Ranking antibody variants against the milA carrier domain

The target is the carrier domain of the highly reducing polyketide synthase milA from Cordyceps militaris.

Target sequence: DMIFRAFQTVLQKLLRLPADQPVPAEVQILDLGVDSLVAVKMRQWFLKELQVNMPVMKLIGGATVSQVVWSVVHQI

Starting antibody Fv, numbered sequentially along each chain: VH: QVQLVQSGAEVKKPGSSVKVSCKASGGTYGYVIFSWVRQAPGQGLEYLGYIDLYDGDTNYNEKFKGRVTITADKSTSTAYMELSSLRSEDTAVYYCARSYGTPGRKNLGFGVWGQGTMVTVSS VL: DVVMTQSPLSLPVTLGQPASISCRSSQSLLDSNGFNHLNWFQQRPGQSPRRLIVKAFVRSSGVPDRFSGSGSGTDFTLKISRVEAEDVGVYYCMQSLQLPLTFGQGTKLEIK

Modelled complex:
Amino acid sequence: DMIFRAFQTVLQKLLRLPADQPVPAEVQILDLGVDSLVAVKMRQWFLKELQVNMPVMKLIGGATVSQVVWSVVHQI
Amino acid sequence: QVQLVQSGAEVKKPGSSVKVSCKASGGTYGYVIFSWVRQAPGQGLEYLGYIDLYDGDTNYNEKFKGRVTITADKSTSTAYMELSSLRSEDTAVYYCARSYGTPGRKNLGFGVWGQGTMVTVSS
Amino acid sequence: DVVMTQSPLSLPVTLGQPASISCRSSQSLLDSNGFNHLNWFQQRPGQSPRRLIVKAFVRSSGVPDRFSGSGSGTDFTLKISRVEAEDVGVYYCMQSLQLPLTFGQGTKLEIK
């Protein structure tokens, strides 16, 4: 729950989305227009803030928001 | 779970107009793009245009020579497609499809489709 | 307009056997970020289209892994590793790089 909200916040920041509109958990991140630059920034965020290695290929390879959160939860 | 629910079938005379609605239910999200595609009986898929709810941007397939108008009502999460000066060859199932838009990007992947609206043009 | 050409247009397949559908575009669908803007849709008889593949190879949520996409630039392939009865329908490719968006003619897959 806390990790979900944190990831949602970073998605909103990097994609310039309004903070008051939650990103659906079931959406594939690729469908939100994440490119390789954004994916690299997301990987950096996971490493710095959560001490989690998040592969760029997972972020652009079809993972949903909930799938990313789930994998983080299982690393910490 | 977002679903797209379209208005019911229509029978129209040549020369008239039709307006088909497409409502997103199960969650509204202000970064959607509604696109319209049609399919004549026994034929393939043909793109009509889109409206991006984020910035109001529209696009129309020039093959329709300005006969298509796409609008939206953000408060009801509903898109509309109006086709004017109807001809018998406009008989088709009209589909809406949803994609996500973000500032400067239009991800036209058509990840969710409505059930289709049959429009029959006959005298 | 970008012309999308599918082959074959009719594809009879024996249950449990693989199927392969080709899609060729008149212009490259590869963007400057390395993504191919090629999508695959399935339309079962009497139903709306359903997206199977986005960005040439990424399966949409809920799509079985027997469906896979490949290709780059102008030549793309949809593969079904083992055809099941529920796979009957028409398959379309669509390019989403340039407006107007354009579809292939469709490939009708049927069980023989």
């Amino acid at each position: 729950d806390m990790i979900f909200r944190a990831f949602q916040t970073v998605l909103q920041k990097l994609l310039r989305l309004p903070a008051d509109q939650p990103v659906p958990a079931e959406v594939q991140i690729l469908d939100l227009g994440v490119d390789s630059l954004v994916a690299v920034k997301m990987r950096q965020w996971f490493l710095k803030e959560l001490q989690v290695n998040m592969p760029v290929m997972k972020l652009i390879g079809g993972a949903t928001v909930s799938q990313v959160v789930w994998s983080v939860v299982h690393q910490i | 779970q977002v679903q797209l629910v379209q208005s019911g079938a229509e029978v129209k005379k040549p020369g008239s107009s039709v307006k088909v609605s497409c409502k997103a239910s199960g969650g509204t999200y202000g970064y959607v793009i509604f696109s319209w595609v049609r399919q004549a009986p026994g034929q393939g898929l043909e793109y009509l245009g889109y409206i991006d709810l984020y910035d109001g941007d529209t696009n129309y397939n020039e093959k329709f020579k300005g006969r298509v108008t796409i609008t939206a009502d953000k408060s009801t999460s509903t898109a509309y497609m109006e086709l004017s000066s109807l001809r018998s060859e406009d008989t088709a199932v009209y589909y809406c499809a949803r994609s996500y838009g973000t500032p400067g990007r239009k991800n036209l992947g058509f990840g969710v489709w409505g059930q289709g609206t049959m429009v029959t043009v006959s005298s | 307009d970008v012309v999308m050409t599918q082959s074959p247009l009719s594809l009879p397949v024996t249950l449990g056997q693989p199927a392969s559908i080709s899609c060729r575009s008149s212009q490259s669908l590869l963007d400057s970020n390395g993504f191919n803007h090629l999508n695959w849709f399935q339309q079962r008889p009497g139903q709306s289209p359903r997206r199977l593949i986005v960005k040439a190879f990424v399966r949409s949520s809920g799509v079985p892994d027997r469906f896979s996409g490949s290709g780059s630039g102008t030549d793309f392939t949809l593969k079904i590793s083992r055809v099941e009865a529920e796979d009957v329908g028409v398959y379309y490719c669509m390019q989403s790089l340039q407006l107007p968006l354009t579809f292939g003619q469709g490939t009708k897959l049927e069980i023989k």

Every structure here is predicted, and every binding outcome is computed from the modelled interface rather than measured.

Problem. Heavy Thr102, in CDR-H3, rests against target Leu17. What does the swap p.Thr102Asn do?

Solution. It is predicted to bind about as well as the starting design, which remains the baseline. The asparagine trades the Leu17 contact for a hydrogen bond to the backbone of target Leu32, and light Asn33 gains one to target Asp35. Gains and losses may cancel.

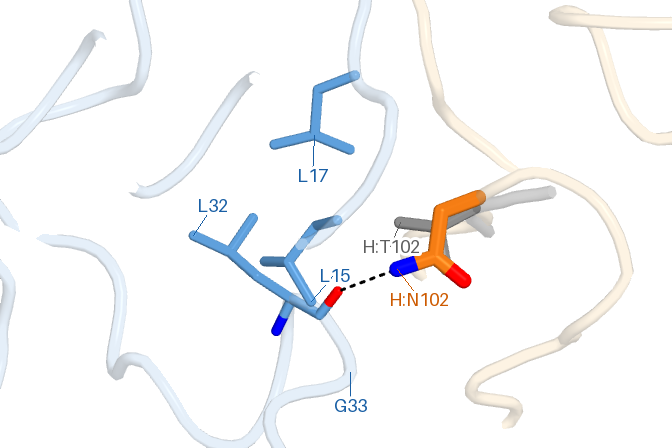
Heavy p.Thr102Asn, with the old side chain gray, the new one orange, and target Leu15, Leu17, Leu32 and Gly33 blue. Dashes in these pictures mark polar contacts in a single prediction; the text goes by what most predictions agree on, which may be fewer bonds.

Problem. Heavy Pro103 lies against target Arg16. How does p.Pro103Glu fare?

Solution. The prediction is essentially unchanged, and proline stays. Despite its opposite charge, the glutamate only grazes Arg16, and new contacts elsewhere bring no net benefit.

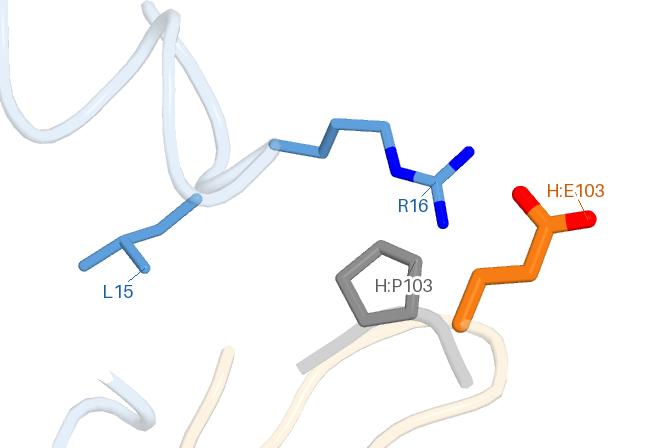
Heavy p.Pro103Glu with target Leu15 and Arg16.

Problem. Heavy Asn107, in CDR-H3, touches target Asp31 and hydrogen-bonds to the backbone of target Leu30 and Asp31. What follows from p.Asn107Lys?

Solution. This variant is predicted to bind far worse and is dropped. It cannot be placed reliably on the target, so its contacts are unknown. Lysine may be too long for a site so near the target backbone.

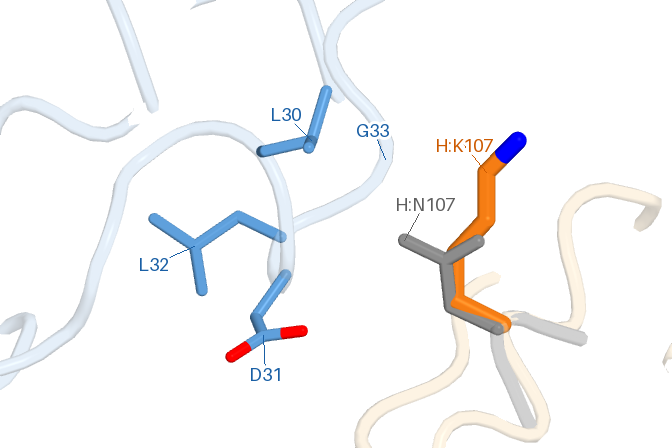
Heavy p.Asn107Lys with target Leu30, Asp31, Leu32 and Gly33.

Problem. Back at heavy Pro103, beside target Arg16, does the shorter acid of p.Pro103Asp change anything?

Solution. It comes out about level in the prediction, so the baseline stands. Aspartate also scarcely reaches Arg16. A nearby opposite charge does not guarantee a salt bridge.

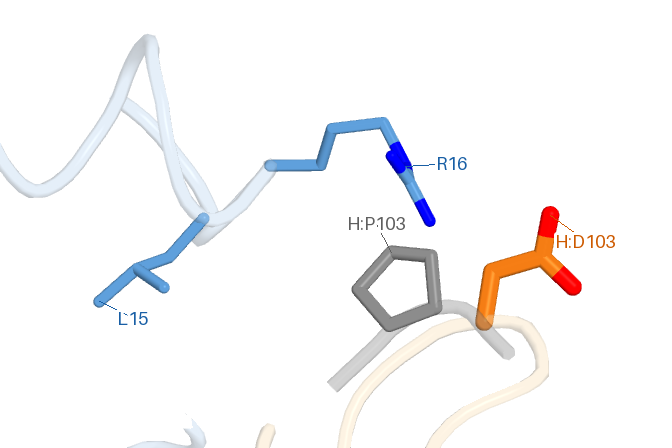
Heavy p.Pro103Asp with target Leu15 and Arg16.

Problem. Heavy Asn107 still bonds to the backbone of target Leu30 and Asp31. What happens with p.Asn107Ser?

Solution. The variant comes out ahead in the prediction and becomes the baseline. Serine keeps only the hydrogen bond to the Asp31 backbone. A small polar group may fit here more comfortably, which would also explain the lysine result.

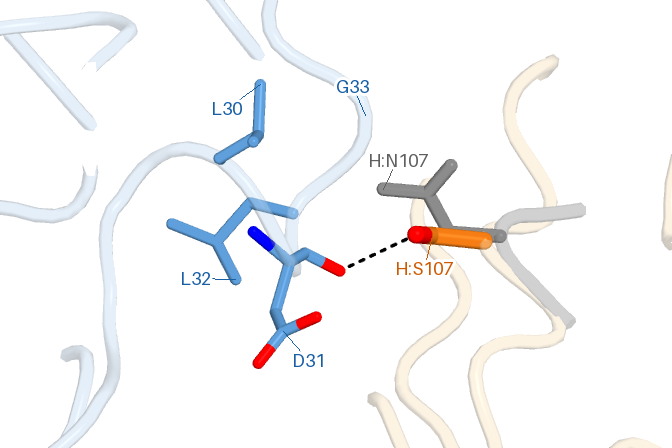
Heavy p.Asn107Ser with target Leu30, Asp31, Leu32 and Gly33.

Problem. Heavy Tyr31, in CDR-H1, now sits among target Leu17, Pro18, Gln21 and Val23. How does p.Tyr31Arg compare?

Solution. It falls far behind in the prediction and is set aside. Arginine merely brushes Leu17, and CDR-H3 loses contacts too, including the hydrogen bond from heavy Ser107. This largely nonpolar patch probably suits a ring better than a flexible, charged chain.

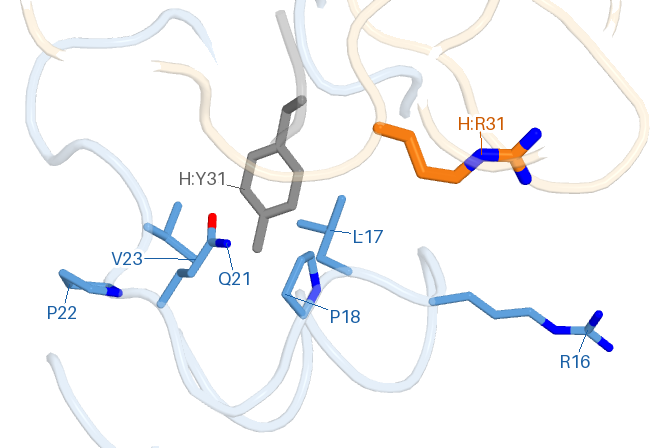
Heavy p.Tyr31Arg with target Arg16, Leu17, Pro18, Gln21, Pro22 and Val23.

Problem. In the same loop, heavy Tyr29 leans on target Gln21 and Pro24. What is the effect of p.Tyr29Asp?

Solution. Predicted binding is worse, so tyrosine stays. Aspartate loses Pro24 and hardly meets Gln21. Aromatic rings often stack well on proline, and a short acid likely offers no equivalent surface.

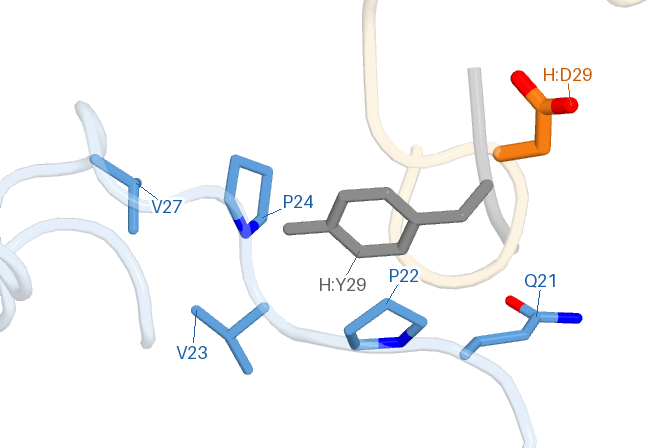
Heavy p.Tyr29Asp with target Gln21, Pro22, Val23, Pro24 and Val27.

Problem. Light Val58, in CDR-L2, contacts target Leu30 and Gly61. Where does p.Val58Leu land?

Solution. It lands far behind in the prediction and is discarded. No trustworthy arrangement of the complex emerges. Since both residues are hydrophobic, leucine's extra length or different branching is the plausible cause.

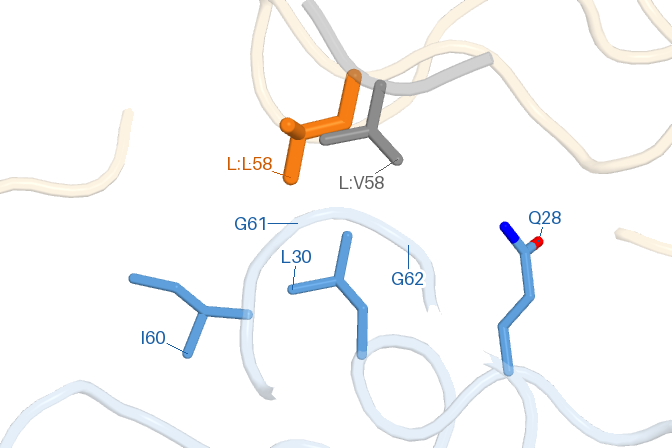
Light p.Val58Leu with target Gln28, Leu30, Ile60, Gly61 and Gly62.

Problem. Heavy Phe34, in CDR-H1, has no consistent contact with the target. Does p.Phe34Tyr matter?

Solution. The variant is predicted to bind better, and the swap joins heavy Ser107 in the baseline. Tyrosine makes no lasting target contact either, so the contacts do not explain the gain. An indirect effect on loop shape is possible.

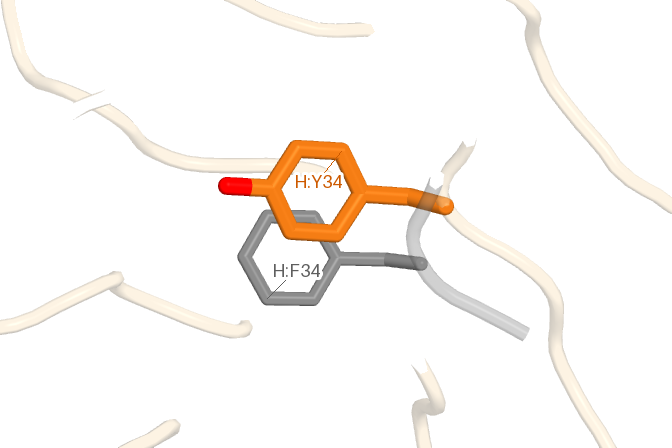
Heavy p.Phe34Tyr, with no target residue close enough to draw.

Problem. Light Asn33, in CDR-L1, now touches target Asp35. What does p.Asn33Arg bring?

Solution. It is predicted to bind worse and is not kept. Yet arginine forms a salt bridge with Asp35 and reaches target Leu37, so the contacts leave the loss unexplained. Immobilizing a long, charged side chain and stripping away its water may cost more than the pairing returns.

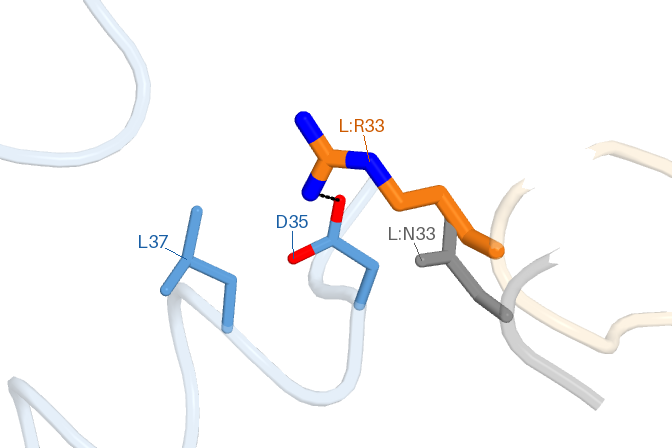
Light p.Asn33Arg with target Asp35 and Leu37.

Problem. Light Ser60, in CDR-L2, just skims target Gln28. How does p.Ser60Asn turn out?

Solution. It comes out behind in the prediction, and serine stays. Asparagine is no more engaged, while neighboring light Ser61 loses its backbone hydrogen bond to Gln28. The swap may shift the local backbone.

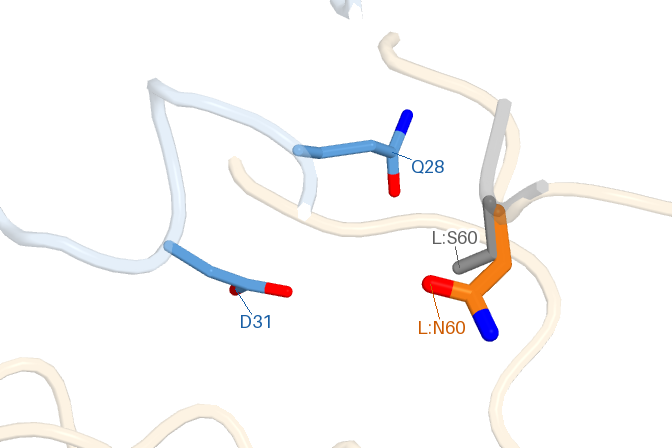
Light p.Ser60Asn with target Gln28 and Asp31.

Problem. Heavy Gly30, in CDR-H1, makes a backbone hydrogen bond to target Gln21. What if p.Gly30His adds a side chain?

Solution. Predicted binding is much the same, and the baseline holds. Histidine keeps the bond and lies against Gln21, while contact with target Leu32 passes from heavy Tyr100 to heavy Thr102. The backbone bond, available to either residue, may be what counts.

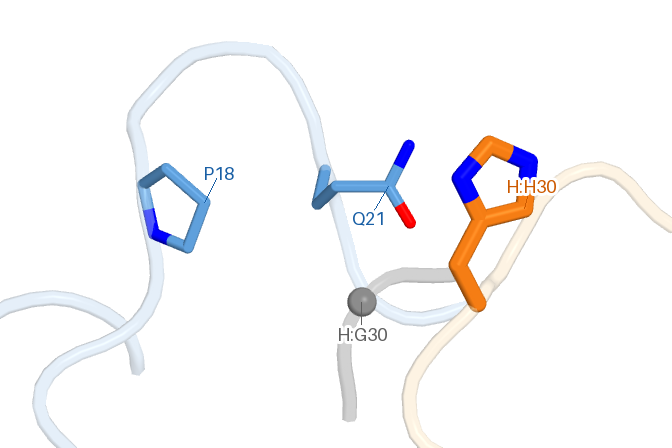
Heavy p.Gly30His with target Pro18 and Gln21.

Problem. Heavy Tyr100, in CDR-H3, covers target Val27, Asp31 and Leu32. What comes of removing its hydroxyl with p.Tyr100Phe?

Solution. The two are roughly tied in the prediction, so tyrosine is retained. Phenylalanine covers the same residues, suggesting that the ring does the work.

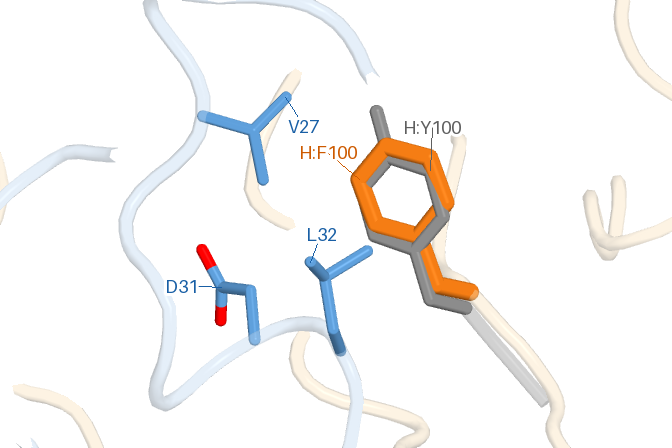
Heavy p.Tyr100Phe with target Val27, Asp31 and Leu32.

Problem. Next door, heavy Gly101 makes no regular target contact. How does p.Gly101Ser fare?

Solution. It comes out ahead in the prediction and is carried into the baseline. Serine only grazes target Leu17, but heavy Tyr31 leaves that leucine and hydrogen-bonds to target Asp20, and heavy Tyr29 picks up target Val23. The benefit may come from steadying CDR-H3 and reseating CDR-H1.

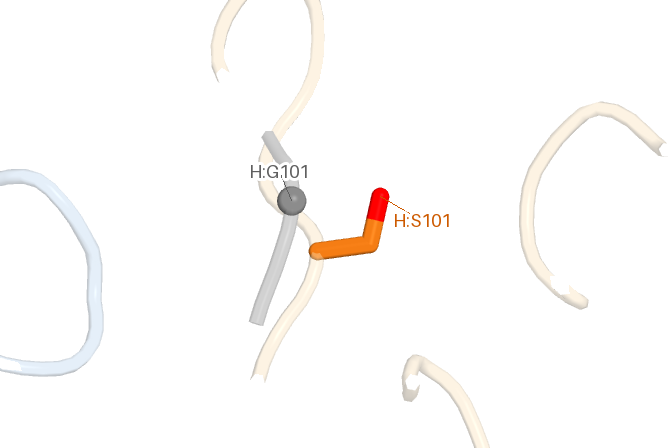
Heavy p.Gly101Ser, with no target residue near enough to show.

Problem. Light Val58 still meets target Leu30 and Gly61. What does p.Val58Thr do?

Solution. There is little difference in predicted binding, and valine stays. Threonine holds Leu30 but lets go of Gly61. It is polar yet shaped like valine, so, given the leucine result, size and shape seem to matter more here than hydrophobicity.

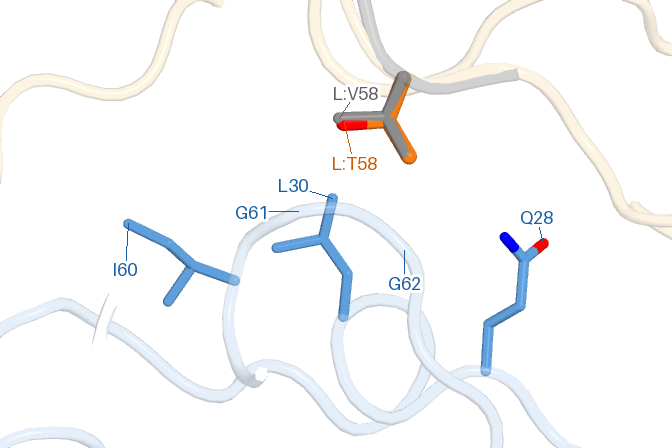
Light p.Val58Thr with target Gln28, Leu30, Ile60, Gly61 and Gly62.

Problem. Heavy Tyr29 now spans target Gln21, Pro22, Val23 and Pro24. How does the aliphatic swap p.Tyr29Ile compare?

Solution. This variant is predicted to bind worse and is dropped. Isoleucine retains only Pro24. Heavy Tyr31 exchanges its bond to target Asp20 for bonds to the backbone of target Gln21 and Pro22, and heavy Tyr54 loses target Pro18. Hydrophobicity alone apparently cannot replace the broad ring.

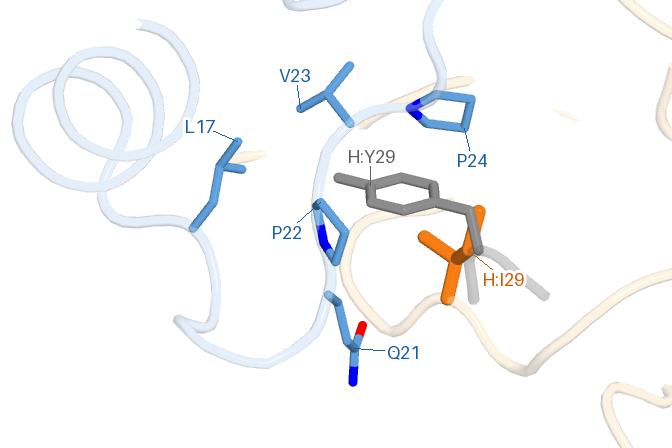
Heavy p.Tyr29Ile with target Leu17, Gln21, Pro22, Val23 and Pro24.

Problem. With heavy Tyr29 lying along target Gln21 through Pro24, what follows from p.Tyr29Ser?

Solution. The prediction puts it far behind, leaving the baseline intact. Serine makes only faint contact with Gln21. Heavy Tyr31 again gives up target Asp20 for Leu17, and heavy Tyr54 leaves target Pro18. Serine is probably too small to cover this stretch.

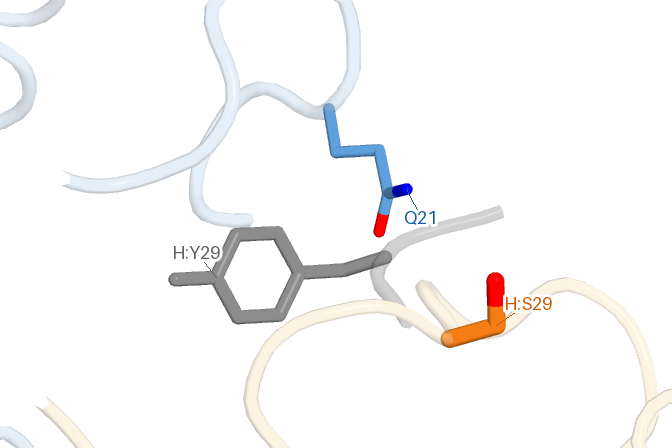
Heavy p.Tyr29Ser with target Gln21, the old binder overlaid on the new pose.

Problem. What happens when p.Tyr29Arg replaces heavy Tyr29, on that same target stretch, with a long, charged side chain?

Solution. It is predicted to bind far worse and is not adopted. Arginine makes a backbone hydrogen bond to target Gln21 but none of the ring's packing, and heavy Tyr31 and Tyr54 change contacts as they do with isoleucine. Length seems no substitute for a flat aromatic face.

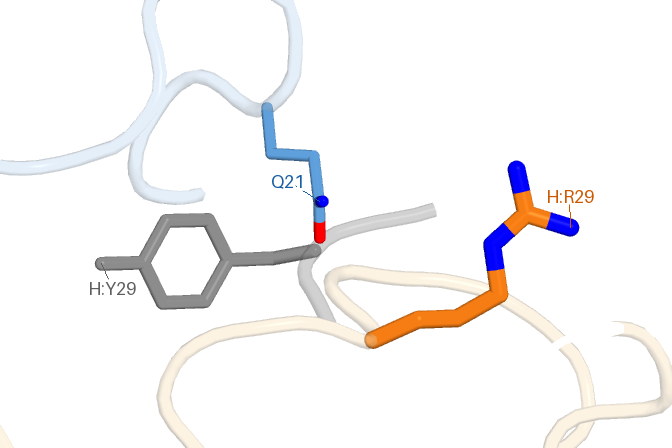
Heavy p.Tyr29Arg with target Gln21, the old binder overlaid on the new pose.

The best design overall carries heavy p.Phe34Tyr/p.Gly101Ser/p.Asn107Ser and an unchanged light chain. It is predicted to bind far better than the start, with a confidently modelled interface.

Final sequence: VH: QVQLVQSGAEVKKPGSSVKVSCKASGGTYGYVIYSWVRQAPGQGLEYLGYIDLYDGDTNYNEKFKGRVTITADKSTSTAYMELSSLRSEDTAVYYCARSYSTPGRKSLGFGVWGQGTMVTVSS VL: DVVMTQSPLSLPVTLGQPASISCRSSQSLLDSNGFNHLNWFQQRPGQSPRRLIVKAFVRSSGVPDRFSGSGSGTDFTLKISRVEAEDVGVYYCMQSLQLPLTFGQGTKLEIK

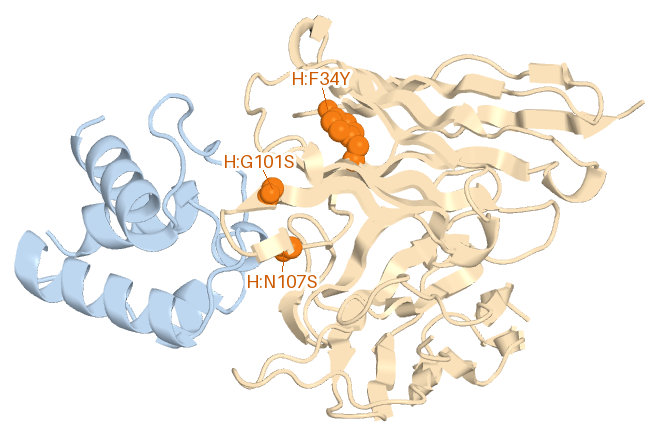
The whole final complex, with the target pale blue, the binder pale orange and side chains that differ from the start as orange spheres.

Against this target, the predictions favor aromatic rings along the loop from target Pro18 to Pro24, supplied by heavy Tyr29, Tyr31 and Tyr54. Every replacement tried at heavy 29 or 31 lowers predicted binding. Heavy 100 presents another ring to target Val27, Asp31 and Leu32, where tyrosine and phenylalanine serve about equally.

The target backbone from Asp31 to Gly33 takes hydrogen bonds from heavy Ser107, Thr102 and Arg105, with small, polar serine the preferred residue tested at 107. The predictions also favor heavy Tyr34 and Ser101, probably for indirect reasons, and tolerate the swaps tried at heavy 30, 102 and 103.

Light Phe35, Lys55 and Val58 gather around target Leu30, and light 58 does best with a compact, branched residue such as valine or threonine. Light Arg51 forms a salt bridge with target Asp31, while light Arg59 and Ser61 make backbone hydrogen bonds to target Gln28.

The predictions argue against losing the CDR-H1 tyrosine rings, lengthening heavy 107 or light 58 and 60, and adding a charge simply because an opposite one lies nearby: acids at heavy 103 gain nothing, and arginine at light 33 falls behind even with its salt bridge.